# Tuning an antibody Fv against a Meloidogyne CID domain-containing protein

The starting design is an antibody Fv set against the helices and one loop of a CID domain-containing protein from Meloidogyne. All structures and binding outcomes here are computed, with none measured.

Target sequence: MVSASEAAEEYRAVLSDLSRNDKTQINLLTILAEDYASYSSEIVGVIEETLYKCSVPLKIVMLYVIDSIVKNVQITGGYRELFAKKIVDMIVHVFKEVDIS

Starting design: VH: EVQLQESGPSLVKPSQTLSLTCSVTGDLVARALLSWIRKFPGNKLEYMGYIGTRGSTYYHPSLKSRISITRDTSKNQHYLQLSSVTTEDTATYYCANFFITYWGEGTLVTVSA VL: DIVLTQSPATLSVTPGDSVSLSCRASQSIDDYLHWYQQKSHESPRLLIKYATQLESGIPSRFSGSGSGTDFTLSINSVETEDFGMYFCQQRYDEPFTFGGGTKLEIK

Predicted complex (target, then binder):
Amino acid sequence: MVSASEAAEEYRAVLSDLSRNDKTQINLLTILAEDYASYSSEIVGVIEETLYKCSVPLKIVMLYVIDSIVKNVQITGGYRELFAKKIVDMIVHVFKEVDIS
Amino acid sequence: EVQLQESGPSLVKPSQTLSLTCSVTGDLVARALLSWIRKFPGNKLEYMGYIGTRGSTYYHPSLKSRISITRDTSKNQHYLQLSSVTTEDTATYYCANFFITYWGEGTLVTVSA
Amino acid sequence: DIVLTQSPATLSVTPGDSVSLSCRASQSIDDYLHWYQQKSHESPRLLIKYATQLESGIPSRFSGSGSGTDFTLSINSVETEDFGMYFCQQRYDEPFTFGGGTKLEIK
Repeated sequence: MVSASEAAEEYRAVLSDLSRNDKTQINLLTILAEDYASYSSEIVGVIEETLYKCSVPLKIVMLYVIDSIVKNVQITGGYRELFAKKIVDMIVHVFKEVDIS
Repeated sequence: EVQLQESGPSLVKPSQTLSLTCSVTGDLVARALLSWIRKFPGNKLEYMGYIGTRGSTYYHPSLKSRISITRDTSKNQHYLQLSSVTTEDTATYYCANFFITYWGEGTLVTVSA
Repeated sequence: DIVLTQSPATLSVTPGDSVSLSCRASQSIDDYLHWYQQKSHESPRLLIKYATQLESGIPSRFSGSGSGTDFTLSINSVETEDFGMYFCQQRYDEPFTFGGGTKLEIK
């Protein structure tokens, strides 16, 4: 049995390997989000934390991860609703950081 | 330092099940997604598959009827089982992280009567 | 399955020579091509990721080029420690596949 903290740590570790817009890595992160759908709040938290803290080039890639999850994990986890609460702030942050770089 | 170590019997008889363990330490303990790769005599490499959590798996199509990849997160161990082996399954077996940037030391398994 | 064809199968050189190893994919794989080195009695190690990106800790005499179907690993001024097997791998589409390898050996 995997705990919420173990799920979050595994997701964070796999996410930390993402260095560019890599379709295979993004697909893996999407599959993991579906596998851990019972911990969707924790997974969204990891994605949010990483998006704000990561390098500017990677912030755009993080939006691709969110897009992939929302589009491909439609039934389980409630990811669309969870991200909807946060997505405007995230997009504003990313555009602001890209503009000043 | 060794972060991935394969272990198991080095000799398996035809028709039996090959069973290997990959023990994970260090930075890789948090990374539950491991791959298995084998190298045949003659230096041919084959990506065998990986295991994610709760059924997120990939198996090479030629192996899918015979292969099982599982894990025990409490022991930081991953397991490979390959059933109904033949001499063509003789190879050095490696575990690696999913993106194959770290490889274990490898273990030679010989299938012989 | 995406087939990777490496050539030549064997390359015999003298230390100090510069060499190029070829990997050709059976379909476009964009830049999802990675290069590994395996010396005798060692596990493989990653040299180049995404066709051109040198992995941390790998000497700058190694470089990679190409995209689509044709890829090259170049070694400028081969050193004695470079002899061994070289494999390309694609991670564009499953099953992930390796090339047949090129053996770099001393002349």

Numbering is sequential along each chain. Antibody residues are marked VH or VL, and unmarked residues belong to the target.

VH covers the helices. VH Leu33, VH Phe98 and VH Phe99 gather around Leu28, while VH Ser56 hydrogen-bonds to Asp35. VH Arg31 forms a salt bridge with Asp17, as does VH Arg71 with Glu10. VL faces the stretch from Arg20 to Thr24.

Each trial is compared with the parent sequence, the best design so far.

## Trial 1

VH Ala30, in CDR-H1, grazes Glu9, Glu10 and Ala13. What does VH A30T do?

Prediction: The variant is a far poorer predicted binder, with no reliable pose. A branched side chain may be too bulky this near the helix.

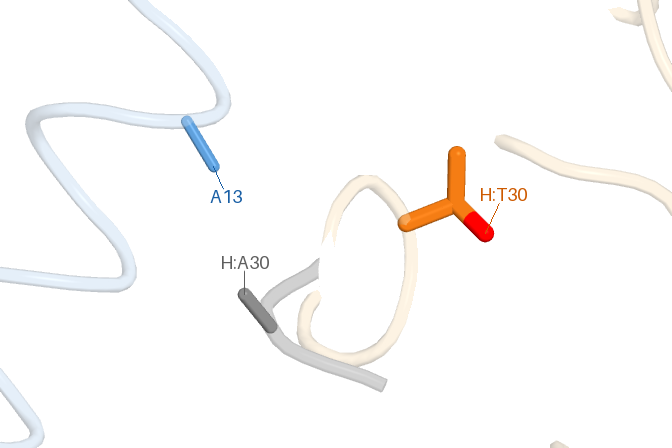
VH A30T overlaid on the parent's pose near Ala13, with the old side chain gray, the new one orange and target residues blue. Only one of the repeated predictions is pictured each time, with dashes for its possible hydrogen bonds; only those that persist from model to model count as bonds in the text.

## Trial 2

VH Val29, also in CDR-H1, has no lasting target contact. How does VH V29P fare?

Prediction: This is a much poorer predicted binder, and its placement is uncertain. Proline restricts the backbone and may distort the loop.

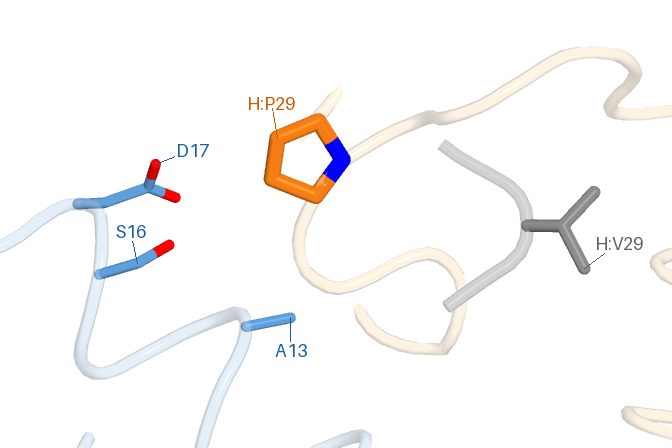
VH V29P overlaid on the parent's pose, with Ala13, Ser16 and Asp17.

## Trial 3

VH Ala30 skims the helix at Glu10, VH Arg31 pairs with Asp17, and VH Arg54 brushes Asp35. What follows from VH A30L, VH R31H and VH R54S?

Prediction: Together they give a far poorer predicted binder with no dependable pose. Crowding at VH position 30 would fit trial 1, but two positive charges also disappear near acidic residues.

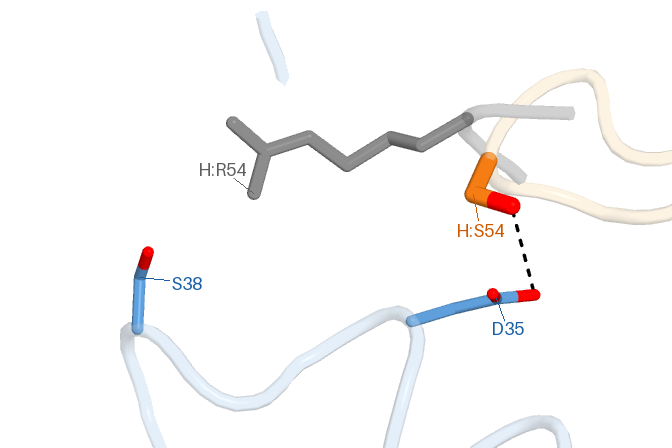
VH R54S, with Asp35 and Ser38.

## Trial 4

VL Arg91, in CDR-L3, hydrogen-bonds to Thr24 through its own backbone. What is the effect of VL R91S?

Prediction: The result is a much poorer predicted binder that finds no convincing placement. Serine could make the same backbone bond, so the contacts leave this unexplained.

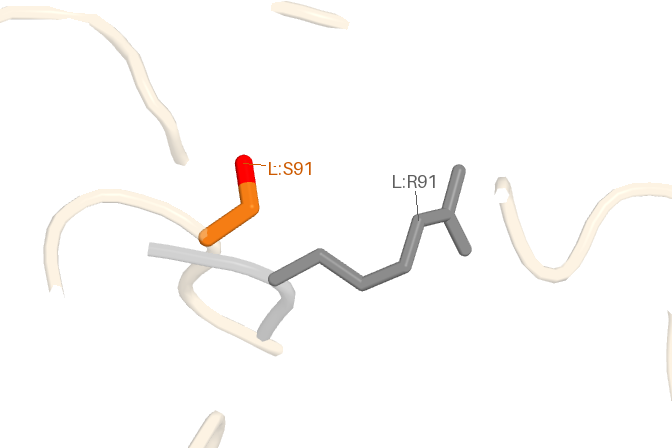
VL R91S, with no target residue near enough to draw.

## Trial 5

In CDR-H2, VH Gly52 makes no lasting contact and VH Arg54 brushes Asp35. In CDR-L1, VL Tyr32 lies against Asp22 and Lys23, bonding to the latter's backbone. What do VH G52T, VH R54M and VL Y32I do together?

Prediction: They make a better predicted binder, which becomes the parent sequence. VH Thr52 meets Leu32 and hydrogen-bonds to Asp35, VH Met54 lies along Asp35 and Tyr36, and VL Ile32 touches only Asp22. VH Val29 reaches Ala13, the backbone bond from VL Tyr92 moves from Lys23 to Thr24, and the VH Arg71 salt bridge goes.

Threonine's methyl and hydroxyl plausibly suit a leucine beside an aspartate, though no single swap can be credited.

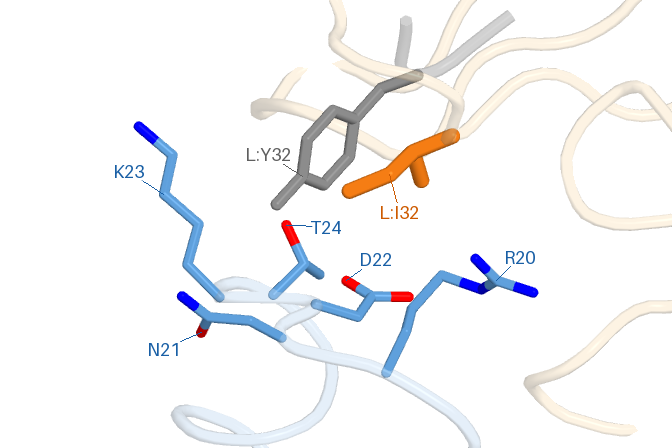
VL Y32I, with the stretch from Arg20 to Thr24.

## Trial 6

VL Tyr50, in CDR-L2, rests against Arg20 and Asp22 and hydrogen-bonds to the latter. What happens with VL Y50L?

Prediction: A far poorer predicted binder results, without a trustworthy pose. Leucine lacks both the flat ring and the hydroxyl, which probably suit this charged loop.

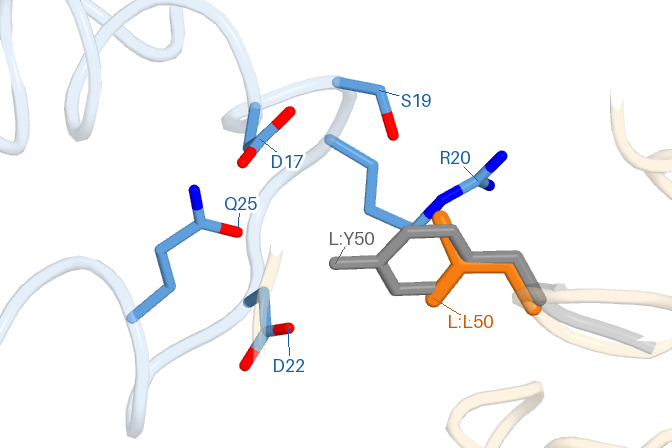
VL Y50L overlaid on the parent's pose, near Arg20, Asp22 and Gln25.

## Trial 7

VL Pro95, in CDR-L3, has no regular contact with the target. How does VL P95V compare?

Prediction: It is a better predicted binder and is carried forward. Valine makes no steady contact either, and VL Tyr92 loses its bond to Thr24. Any benefit is presumably indirect, perhaps through loop shape.

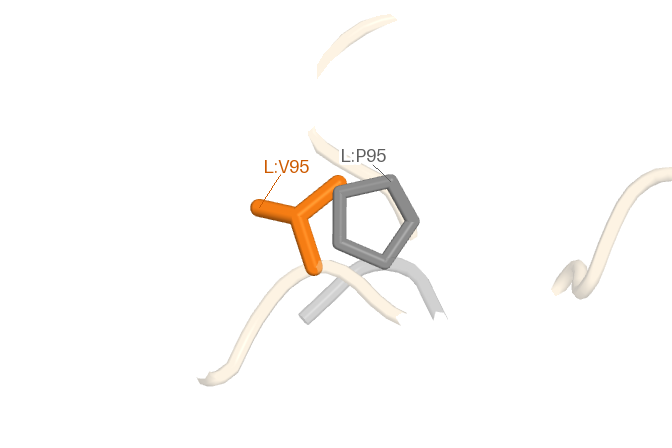
VL P95V, with no target residue within drawing range.

## Trial 8

VL Asp31 forms a salt bridge with Arg20, VL Tyr50 holds Arg20 and Asp22, and the VL Arg91 backbone bonds to Thr24. What comes of VL D31T, VL Y50T and VL R91G?

Prediction: The combination is a far poorer predicted binder, with no settled pose. Removing two partners of Arg20 at once is a plausible cause.

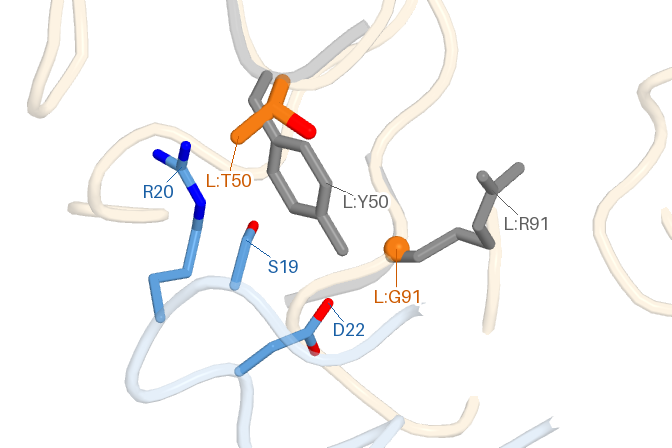
VL Y50T and VL R91G overlaid on the parent's pose, with Ser19, Arg20 and Asp22.

## Trial 9

VH Ala32, in CDR-H1, just reaches Glu10. What does VH A32K change?

Prediction: The variant is a poorer predicted binder. Lysine only grazes Glu10 and forms no salt bridge. VH Thr52 leaves Leu32 and VH Thr53 loses a hydrogen bond to Glu10, suggesting that the long side chain disturbs CDR-H2.

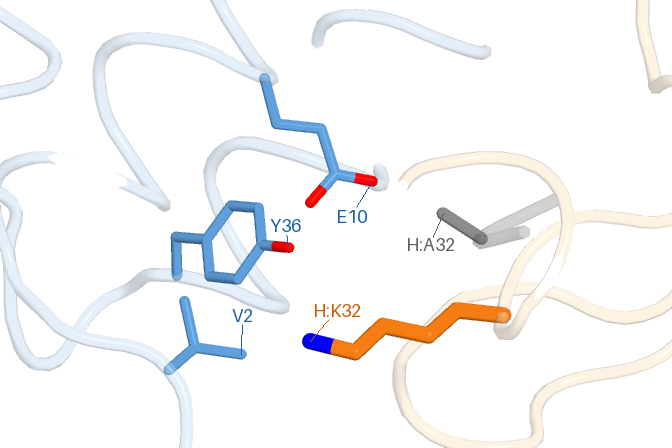
VH A32K, with the parent overlaid on the new pose near Val2, Glu10 and Tyr36.

## Trial 10

VH Phe98, in CDR-H3, sits against Leu28. What does adding a hydroxyl through VH F98Y do?

Prediction: This better predicted binder becomes the parent sequence. The ring stays on Leu28, now joined by VH Tyr50, while VH Phe99 reaches Val14 and VL Glu94 meets Thr24. The hydroxyl shows no bond to the target, so the gain may reflect closer seating overall.

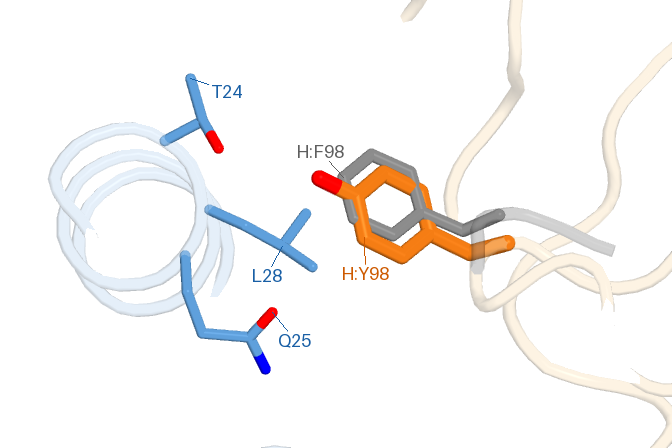
VH F98Y, with Thr24, Gln25 and Leu28.

## Trial 11

VH Arg31 now lacks a lasting target contact. How does VH R31K fare?

Prediction: It is about as good a predicted binder as the parent sequence, which stays. Lysine also makes no steady contact, so the two positive side chains seem interchangeable here.

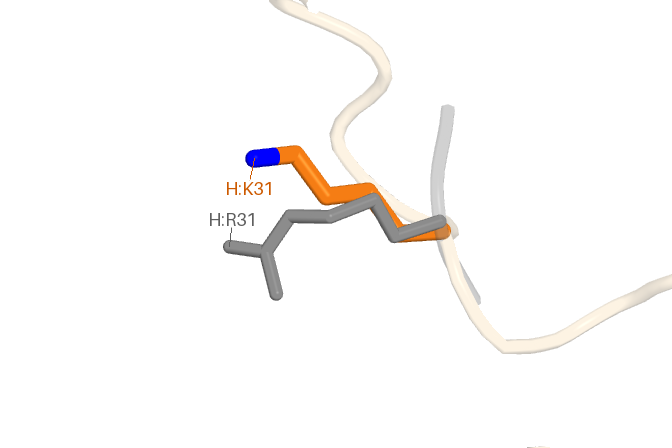
VH R31K, with no target residue close enough to show.

## Trial 12

VH Met54 lies along Asp35 and Tyr36. What follows from VH M54Y?

Prediction: The swap yields a much poorer predicted binder. Tyrosine keeps both contacts and adds Val2, so the contacts do not account for the drop. A rigid ring may fit less comfortably than flexible methionine.

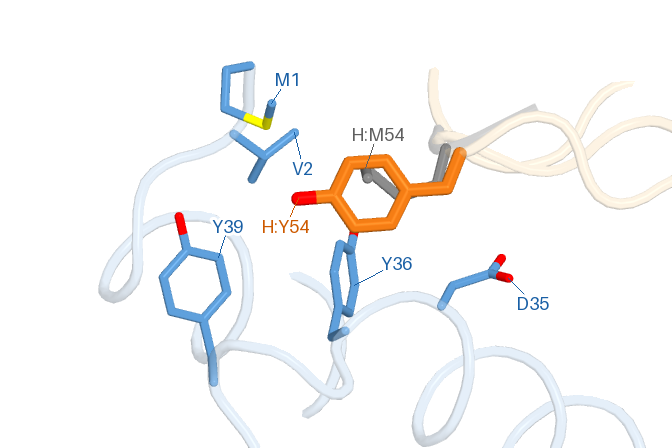
VH M54Y, with Val2, Asp35 and Tyr36 among the residues drawn.

## Trial 13

VH Ala32 rests on Glu10, VL Gln53 in CDR-L2 brushes Arg20, and the VL Arg91 backbone bonds to Thr24. What do VH A32G, VL Q53E and VL R91S do?

Prediction: The trio is a better predicted binder, and all three swaps are kept. VL Glu53 forms a salt bridge with Arg20, VL Ser91 retains the backbone bond, and VH Gly32 makes no steady contact. VH Phe99 gains Gln25.

The added charge pair is a plausible contributor, but is not tested alone. VL R91S, so costly in trial 4, is tolerated in this setting.

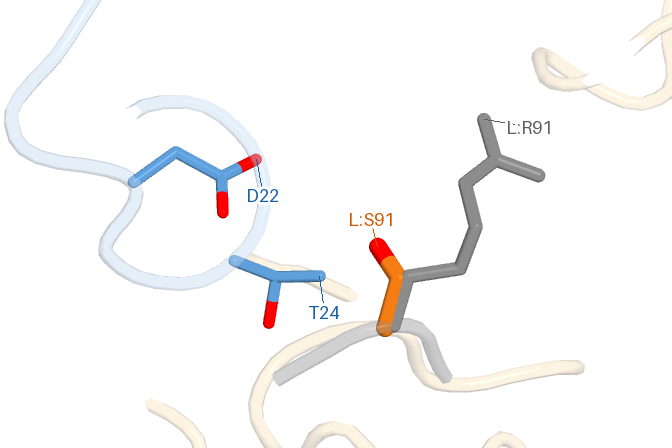
VL R91S, with Asp22 and Thr24.

## Trial 14

VH Val29 touches Ala13, VH Thr52 engages Leu32 and Asp35, and VL Phe96 lies on Thr24. What results from VH V29M, VH T52Y and VL F96L?

Prediction: This is a far poorer predicted binder. VH Tyr52 covers Leu28, Ile31 and Leu32 but loses the Asp35 bond. VH Met29 leaves Ala13, and VL Leu96 only skims Thr24. The pose shifts, and VH Leu33 and VH Thr53 let go of Glu10. The bulky tyrosine may displace the Fv, though the other swaps could contribute.

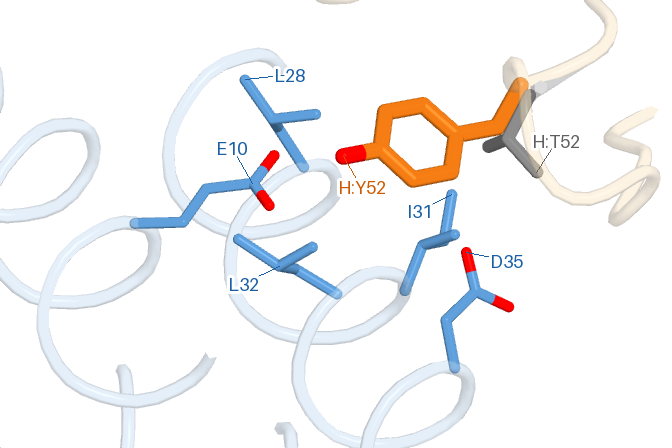
VH T52Y, with the parent overlaid on the new pose near Leu28, Ile31, Leu32 and Asp35.

## Trial 15

VL Asp31, in CDR-L1, lies against Arg20 and forms a salt bridge with it. What does VL D31W do?

Prediction: It gives a poorer predicted binder. Tryptophan still touches Arg20, but its ring apparently cannot make up for the lost charge pair.

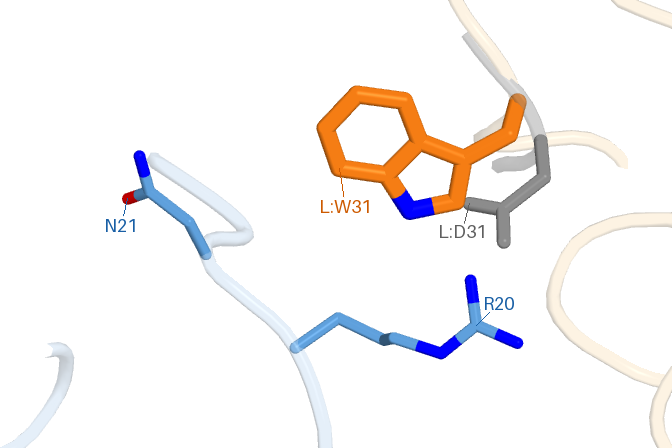
VL D31W, with Arg20 and Asn21.

## Trial 16

VH Val29 touches Ala13, VH Tyr98 sits on Leu28, and the VL Ser91 backbone bonds to Thr24. How do VH V29R, VH Y98R and VL S91G fare?

Prediction: The variant is a comparable predicted binder, so the parent sequence stays. All three contacts persist, and VH Arg29 adds a hydrogen bond to Ser16. VH Phe99 trades Val14 and Asp17 for Thr24 and Leu28, while VH Tyr50 leaves Leu28. Gains and losses may cancel.

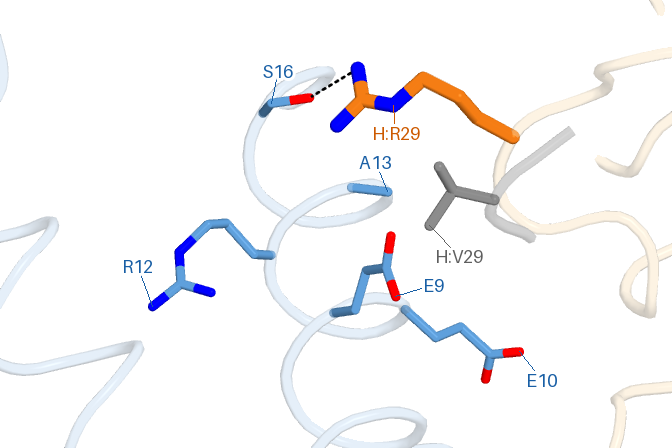
VH V29R, near Glu10, Ala13 and Ser16.

## Trial 17

VL Tyr50 rests on Arg20 and hydrogen-bonds to Asp22. What is the effect of VL Y50G?

Prediction: The design is a much poorer predicted binder. Glycine hardly reaches Arg20 and loses the Asp22 bond, although VL Ile32 now meets Arg20. As in trial 6, the ring and hydroxyl seem hard to replace.

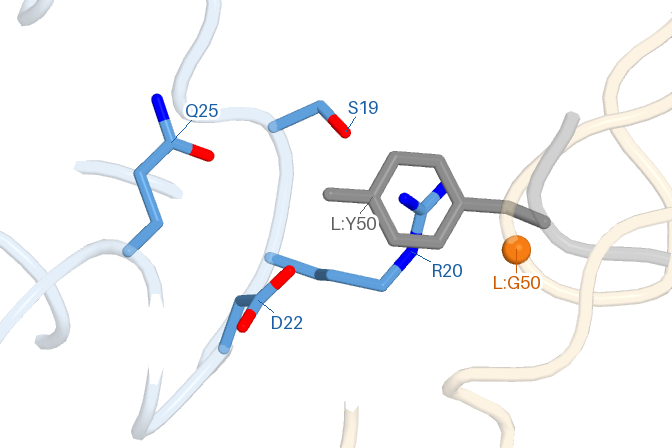
VL Y50G, with Ser19, Arg20, Asp22 and Gln25.

## Trial 18

VH Met54 touches Val2, Asp35 and Tyr36, VH Ser56 hydrogen-bonds to Asp35, and VL Tyr92 grazes Thr24. What comes of VH M54R, VH S56H and VL Y92L?

Prediction: They produce a far poorer predicted binder. VH Arg54 stays on Asp35 and Tyr36 and bonds to the Asp35 backbone, but loses Val2. VH His56 trades its Asp35 bond for contact with Ile31, and the VL Leu92 backbone bonds to Thr24. VH contacts with Glu10, Val14 and Leu28 are also lost, suggesting that a bulkier CDR-H2 sits less well.

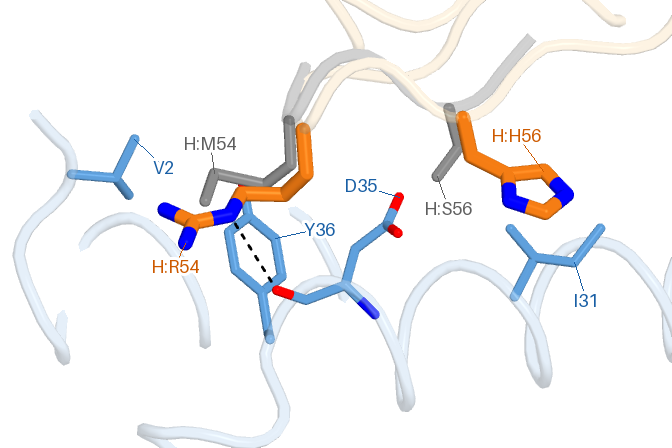
VH M54R and VH S56H, with Val2, Ile31, Asp35 and Tyr36.

## The final design

The best design comes from trial 13 and is a far better predicted binder than the start, with a confidently modelled interface. It carries A32G, G52T, R54M and F98Y in VH, and Y32I, Q53E, R91S and P95V in VL.

Final design: VH: EVQLQESGPSLVKPSQTLSLTCSVTGDLVARGLLSWIRKFPGNKLEYMGYITTMGSTYYHPSLKSRISITRDTSKNQHYLQLSSVTTEDTATYYCANYFITYWGEGTLVTVSA VL: DIVLTQSPATLSVTPGDSVSLSCRASQSIDDILHWYQQKSHESPRLLIKYATELESGIPSRFSGSGSGTDFTLSINSVETEDFGMYFCQQSYDEVFTFGGGTKLEIK

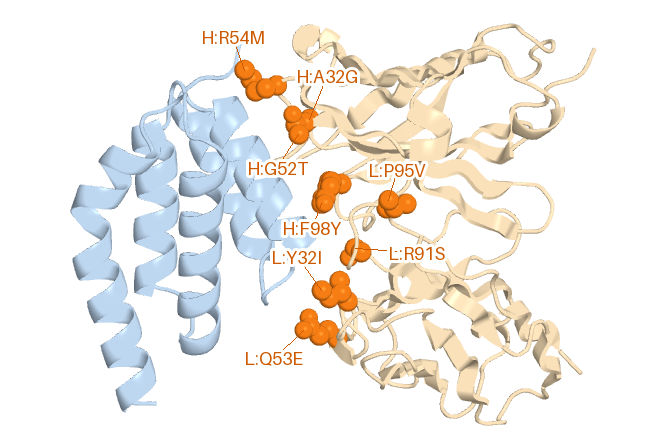
The final complex, with the target pale blue, the binder pale orange and side chains that differ from the start as orange spheres.

## What this target wants

At the loop, the predictions favor acidic partners for Arg20, supplied by VL Asp31 and VL Glu53. They especially favor VL Tyr50, whose ring meets Arg20 while it hydrogen-bonds to Asp22. Thr24 takes a backbone bond from VL position 91, where side-chain tolerance depends on the surrounding sequence.

On the helices, they favor aromatic cover, with VH Tyr50 and VH Tyr98 on Leu28 and VH Phe99 across Val14, Asp17 and Gln25. Small hydroxyl side chains suit the acids: VH Thr52 and VH Ser56 at Asp35, and VH Thr53 at Glu10. Flexible VH Met54 lies beside Tyr36. Away from the target, VL Val95 is preferred to proline.

The predictions argue against enlarging VH Ala30 or placing proline at VH position 29, lysine at VH position 32 or bulky rings in CDR-H2. They also disfavor giving up VL Tyr50 or the charge on VL Asp31, and extra contacts alone do not make a better predicted binder.